# Mutating a minibinder against a Frankiaceae DUF732 protein

The target is a DUF732 domain-containing protein from Frankiaceae.

Target sequence: MPASPTADSGDAADTGDAADTSTYVSQFRRQFPDLAEGKTDAQILSDGEADCSDMAASWKMVTPSMGQRYSLGSSTADQAVLYNIALLDMFALCPAR

Starting binder: VFDFLKKFLKKLGRGAEKLLKLFEELFRKNPDFVREVLKEAEKEGVDDAYTFFFVFRRLIKSRKLSKGERRDIFEFARDFIKIAMNQ

In silico complex, binder last:
């Protein structure tokens, strides 16, 4: 098998370091594989950035907004997923003010 | 330091009592980290939960934390977010 896996694909341009969003996407795919299934990196980032905007604007409304965004309801398990997504957002994606 | 914390939590409104208990629990396990976080937040004039979290995040990134300290601090962060989101 030829082993030149050098994907010069454009989506691999994400290999940056602490300052880029590829870390957020890879962690999202690892921690929430069912939610990541069928989504592009851009979709994952757009959803995460929307989470950040919600938290910056009003913590009161962030849970219902995220529930709609990720199609998660009010069960204890679904809520725990939302809290874990928000935690990842805040540590790996959301900009400081 | 704790006078600042009481004033800060008053500004956050609902959930302040739950947040105070969360800070007290972390303080018992990690007193120096909590003192440093509150000192930095006071210096920067932090008055909302979103901005406070970034002081927290910055200190985590700048410090050499043991595995146990890191676990305690991430559990605090998760619970902080839970309380903030359930207001």
């Amino acid at each position: 098998m030829p082993a030149s896996p050098t994907a010069d694909s454009g989506d691999a341009a994400d290999t940056g370091d602490a300052a880029d969003t590829s870390t957020y996407v890879s962690q999202f795919r690892r921690q929430f594989p069912d939610l990541a299934e069928g989504k592009t990196d851009a979709q994952i980032l757009s959803d995460g950035e929307a989470d950040c905007s919600d938290m910056a604007a009003s913590w009161k409304m962030v849970t219902p907004s995220m529930g709609q965004r990720y199609s998660l309801g009010s069960s204890t398990a679904d809520q725990a997923v939302l809290y874990n997504i928000a935690l990842l957002d805040m540590f790996a994606l959301c900009p400081a003010r | 330091v704790f006078d600042f914390l009481k004033k800060f939590l008053k500004k956050l409104g609902r959930g302040a009592e739950k947040l105070l208990k969360l800070f007290e629990e972390l303080f018992r396990k990690n007193p120096d980290f909590v003192r440093e976080v509150l000192k930095e937040a006071e210096k920067e004039g932090v008055d909302d939960a979103y901005t406070f979290f970034f002081v927290f995040r910055r200190l985590i990134k700048s410090r050499k934390l043991s595995k146990g300290e890191r676990r305690d601090i991430f559990e605090f962060a998760r619970d902080f977010i839970k309380i903030a989101m359930n207001q």

Every complex described here is a computed model, and every binding outcome is predicted from those models rather than measured.

## A84D

The first candidate, A84D, is a far poorer predicted binder than the starting design. A84, on binder helix 5, rests against target W59. With aspartate there, the binder finds no reliable placement, so there are no new contacts to inspect. The likely trouble is the cost of stripping water from a carboxylate to press it against an indole ring. The starting design remains the current lead.

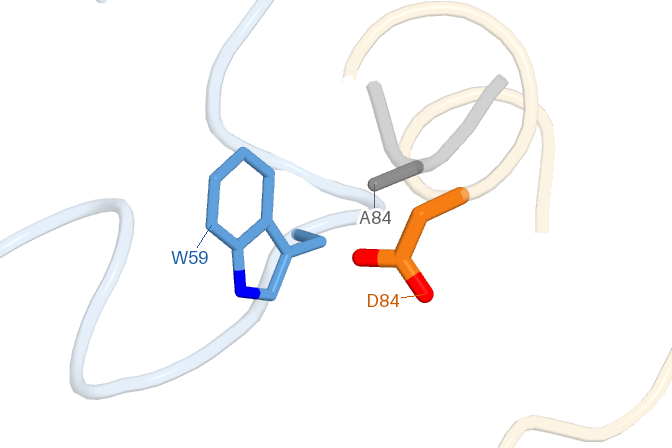
A84D beside target W59, laid onto the earlier pose, with the old side chain gray, the new one orange and the target blue. The close-ups each come from a single predicted structure, whose polar contacts are dashed; only those that persist from model to model count as bonds in the text.

## Y50I + A84R

With Y50I + A84R, predicted affinity falls sharply. Y50, on binder helix 4, lies against target M55, A56, W59, M90, C94 and R97 and hydrogen-bonds to the backbone of P95. Isoleucine has neither its reach nor its hydroxyl, and arginine again brings a charge next to target W59. The candidate has no convincing docked arrangement, and either mutation could be responsible. Neither is kept.

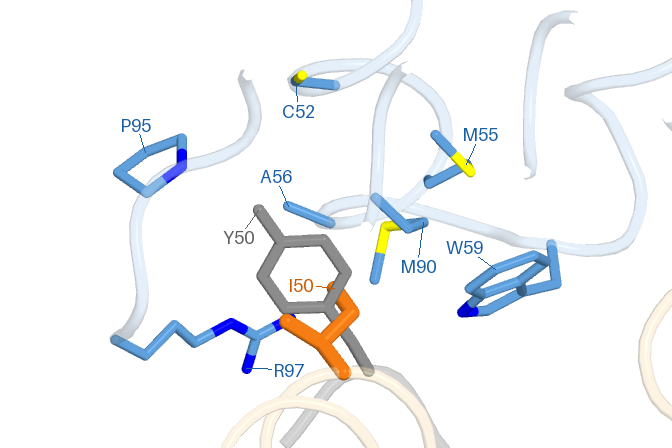
Y50I laid onto the earlier pose, among target M55, A56, W59, M90, P95 and R97.

## E24I + F54R

E24I + F54R gives a poorer predicted binder and is set aside. Binder position 24, on helix 2, makes no lasting target contact in either form. F54, on helix 4, covers target M90, C94, P95 and A96, whereas the arginine lies only against target R97, which binder Y50 stops touching. Bringing like charges together plausibly hurts, although E24I may also contribute.

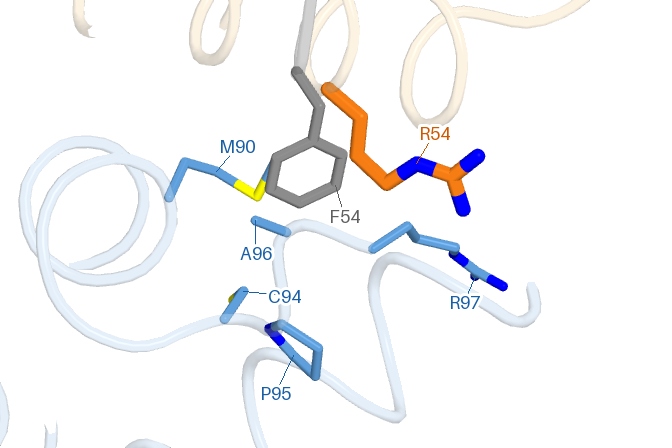
F54R with target M90, C94, P95, A96 and R97.

## E25D + A84M

Predicted affinity rises with E25D + A84M. Binder position 25, on helix 2, stays out of the interface. Methionine at 84 meets target W59 as alanine does, and its neighbor M85 trades side-chain packing on target T63 for target L82. A long, flexible, nonpolar side chain probably covers the indole better than a methyl group, though its effect is not separated from that of E25D. This candidate becomes the current lead.

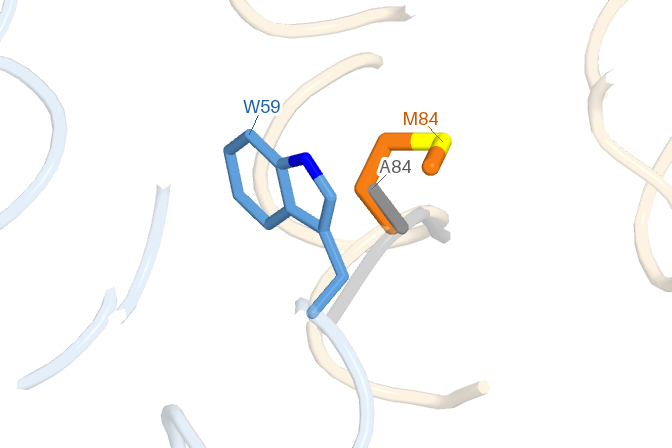
A84M next to target W59.

## K82R + M84Q

K82R + M84Q leaves predicted affinity about where it is. Both helix 5 positions keep their partners, with 82 against target Y83 and 84 against target W59. Lysine to arginine preserves the charge, and glutamine is neutral and about as long as methionine. This suggests that position 84 tolerates some polarity. The current lead keeps K82 and M84.

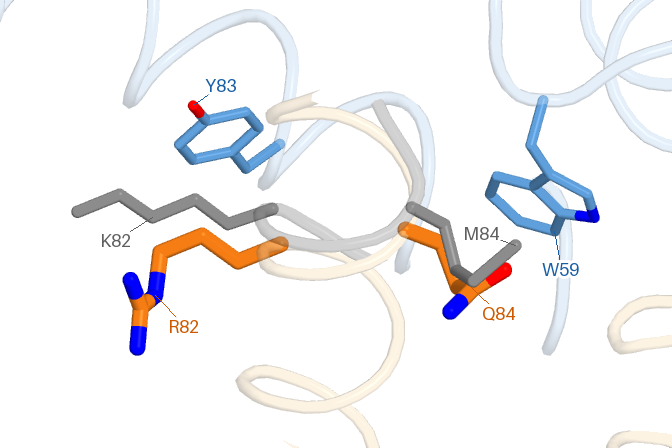
K82R and M84Q with target Y83 and W59.

## A16E

The A16E candidate is neither a better nor a poorer predicted binder. Position 16 is on binder helix 2, and neither alanine nor glutamate engages the target steadily, so the added charge presumably has little to act on. The mutation is not carried forward.

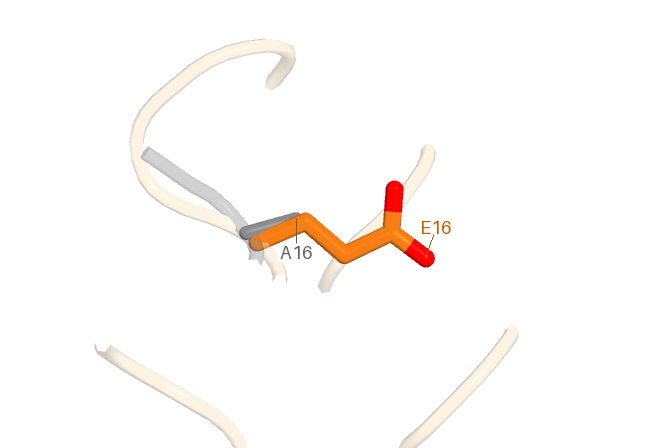
A16E, with no target residue near enough to be drawn.

## R58V + I60E

R58V + I60E makes a much poorer predicted binder, with no dependable binding mode. Both positions are on binder helix 4. In the current lead, R58 only grazes target D17, while I60 sits against target F91, a ring that several binder side chains gather around. A carboxylate in that greasy cluster is the likelier cause, but losing a positive charge near D17 could add to it. Both mutations are dropped.

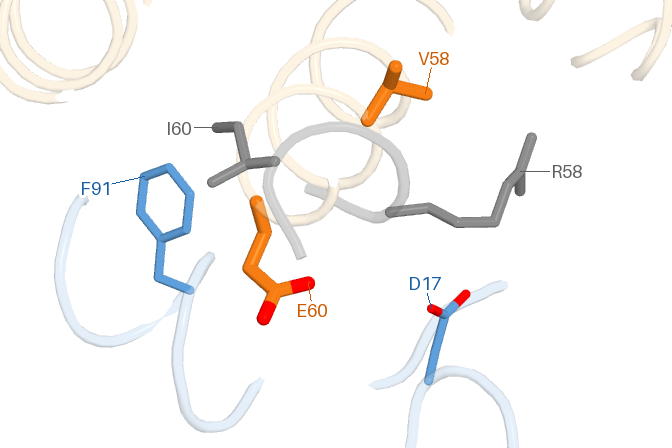
R58V and I60E laid onto the earlier pose, near target D17 and F91.

## Y50V + Q87F

Predicted affinity falls steeply for Y50V + Q87F, so the current lead stands. Valine still touches target M55 and M90, but gives up A56, C94, R97 and the hydrogen bond to the P95 backbone. At the binder's C terminus, Q87 brushes target K60, and phenylalanine finds no steady partner. The contacts point mainly to position 50, where valine seems too short to span the site, though the pairing leaves that unproven.

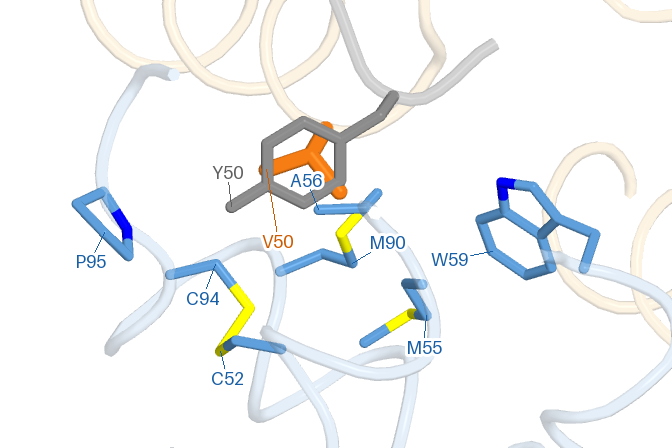
Y50V among target M55, A56, W59, M90, C94 and P95.

## F53L

F53L is a better predicted binder. On binder helix 4, phenylalanine contacts target M90 and F91, while leucine keeps M90 and touches W59 in place of F91. Binder M85 also regains its packing against target T63. The smaller, branched side chain may let the helices settle more comfortably on this hydrophobic surface. F53L joins E25D and A84M in the current lead.

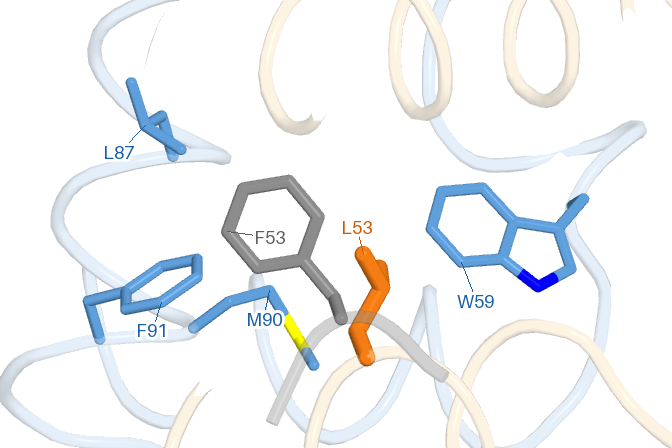
F53L with target W59, L87, M90 and F91.

## F54V

With F54V, predicted affinity rises. Valine retains target A96 but lets go of M90, C94 and P95, and elsewhere binder F56 comes back against target F91. The local contacts alone do not explain the gain, but removing a bulky ring may ease the seating of helix 4. Since valine does well without those contacts, the earlier arginine here more likely suffers from its charge or length than from their loss. F54V is carried forward.

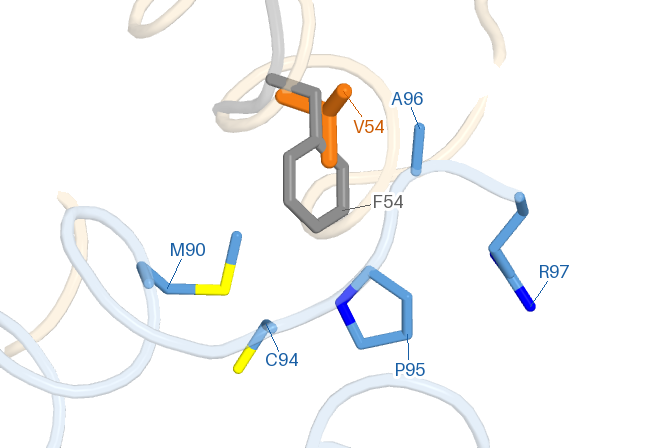
F54V beside target M90, C94, P95, A96 and R97.

## Y50M

Y50M is a far poorer predicted binder than the current lead. Methionine holds none of the tyrosine's packing and cannot replace its hydrogen bond to the backbone of target P95. The whole binder shifts, and its I81 comes away from target W59. Here position 50 is changed alone, and hydrophobicity is evidently not enough. The rigid ring, the hydroxyl or both appear to anchor the binder, and Y50 stays.

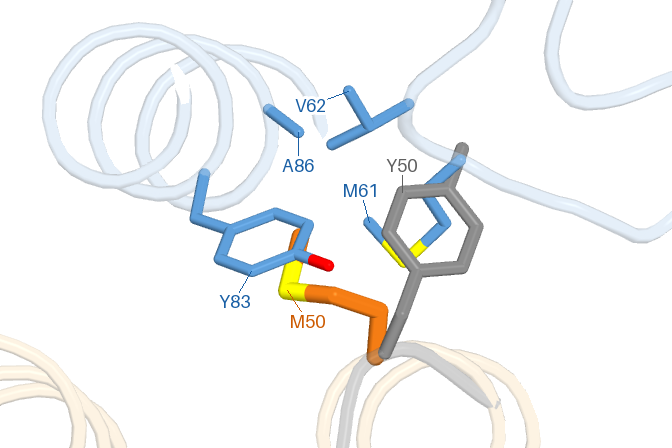
Y50M with the old binder laid onto the new pose, near target M61, V62, Y83 and A86.

## A49L

Predicted affinity falls a long way with A49L. In the current lead, A49 on helix 4 fits against target W59, yet the larger leucine only skims that ring. A bigger side chain making less contact suggests that the space suits a methyl group and that leucine cannot tuck in. Alanine is retained.

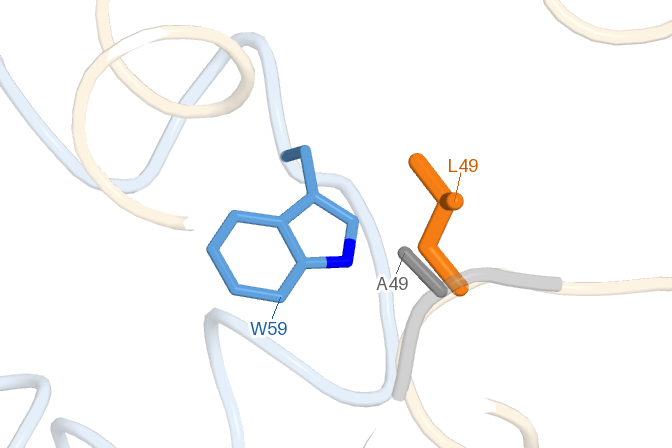
A49L next to target W59.

## A77I + I81Y

The A77I + I81Y candidate is a much poorer predicted binder, even though both helix 5 positions gain contacts. Isoleucine at 77 keeps target F91 and adds L87. Tyrosine at 81 keeps target W59, A86 and L87, reaches M55 and hydrogen-bonds to the A86 backbone. Binder F56, however, loses target F91. The extra bulk may wedge apart surfaces that already fit, though the blame cannot be assigned to either mutation. Neither is adopted.

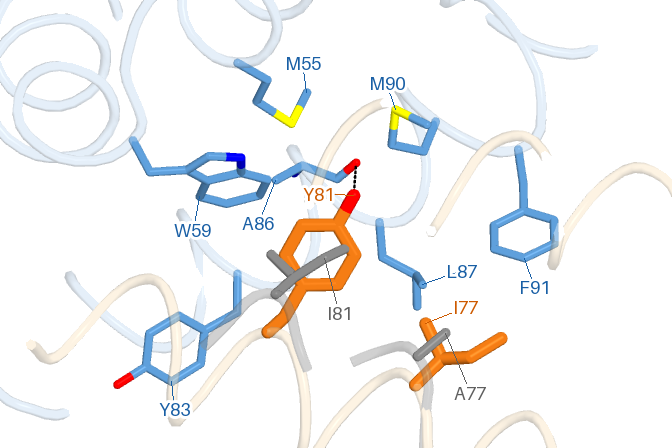
A77I and I81Y among target M55, W59, A86, L87 and F91.

## K61L

K61L makes essentially no difference to predicted affinity. K61, on binder helix 4, leans on T15 in a target loop, and leucine has no persistent partner. That peripheral contact therefore seems to be worth little. The current lead is unchanged.

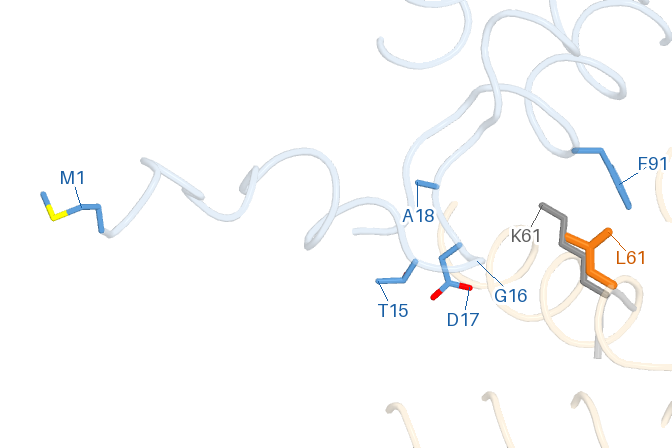
K61L near target T15, G16, D17 and F91.

## T51D + R78K

Predicted affinity holds level with T51D + R78K. On binder helix 4, T51 has no regular partner, while aspartate forms a salt bridge with target R97. On helix 5, R78 only just reaches target N84 and L87, while lysine hydrogen-bonds to the former and lies against the latter. These polar interactions may only repay the cost of displacing water. The pair is not kept.

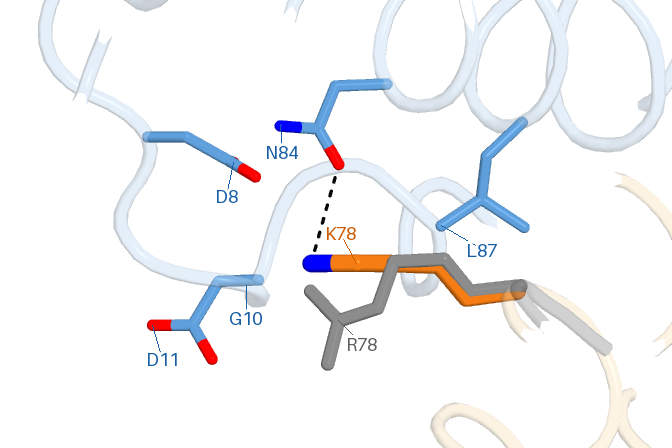
R78K with target D8, D11, N84 and L87.

## D48E

D48E is about as good a predicted binder as the current lead, which stays in place. This binder loop residue forms a salt bridge with target R97 in the starting design, but has no stable contact in the current lead. The longer glutamate does not restore one.

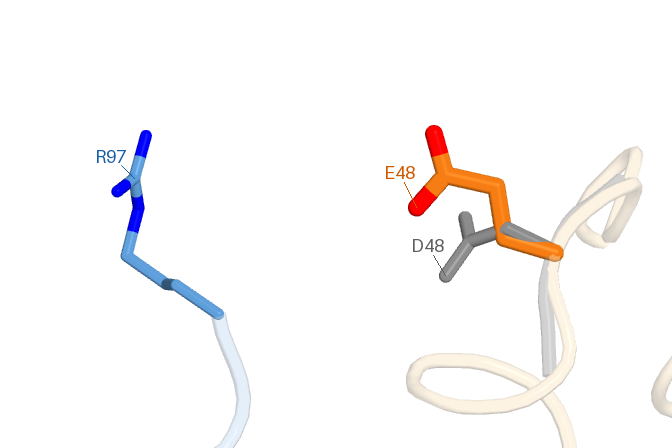
D48E near target R97.

## E25D + F53L + F54V + A84M

The best design of the run carries E25D + F53L + F54V + A84M. It is a far better predicted binder than the starting design, and its interface is modelled with confidence.

Final binder: VFDFLKKFLKKLGRGAEKLLKLFEDLFRKNPDFVREVLKEAEKEGVDDAYTFLVVFRRLIKSRKLSKGERRDIFEFARDFIKIMMNQ

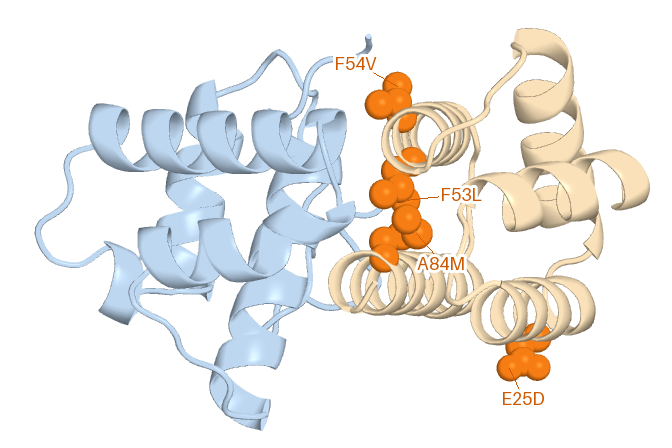
The whole final complex, with the target pale blue, the binder pale orange and the side chains of E25D, F53L, F54V and A84M as orange spheres.

## What this target wants from a binder

The predictions favor a closely fitted, mostly hydrophobic face on binder helices 4 and 5. The clearest preference is for tyrosine at 50, spanning target M55, A56, M90, C94 and R97 and hydrogen-bonding to the P95 backbone. Around target W59, they favor a small alanine at binder position 49, leucine at 53, isoleucine at 81 and probably a long, neutral side chain at 84. Against target A96, a compact valine at 54 is preferred to phenylalanine.

Target F91 is enclosed by binder F56, R57, I60, F74 and A77, with R57 also hydrogen-bonding to the target backbone at M90 and C94. Binder K82, M85 and N86 hold target Y83, and M85 extends to target W59, V62, T63 and L82. Several of these binder positions are never mutated, so their importance is inferred from contacts alone.

The predictions disfavor replacing Y50 with an aliphatic residue or methionine, enlarging A49, and putting aspartate beside target W59. Paired mutations also argue, less directly, against charge at binder positions 54, 60 and 84 and against enlarging 77 and 81 together. Polar changes around the rim do little. Predicted affinity here seems to depend on how well the core side chains fit, and a smaller residue can fit better while touching less.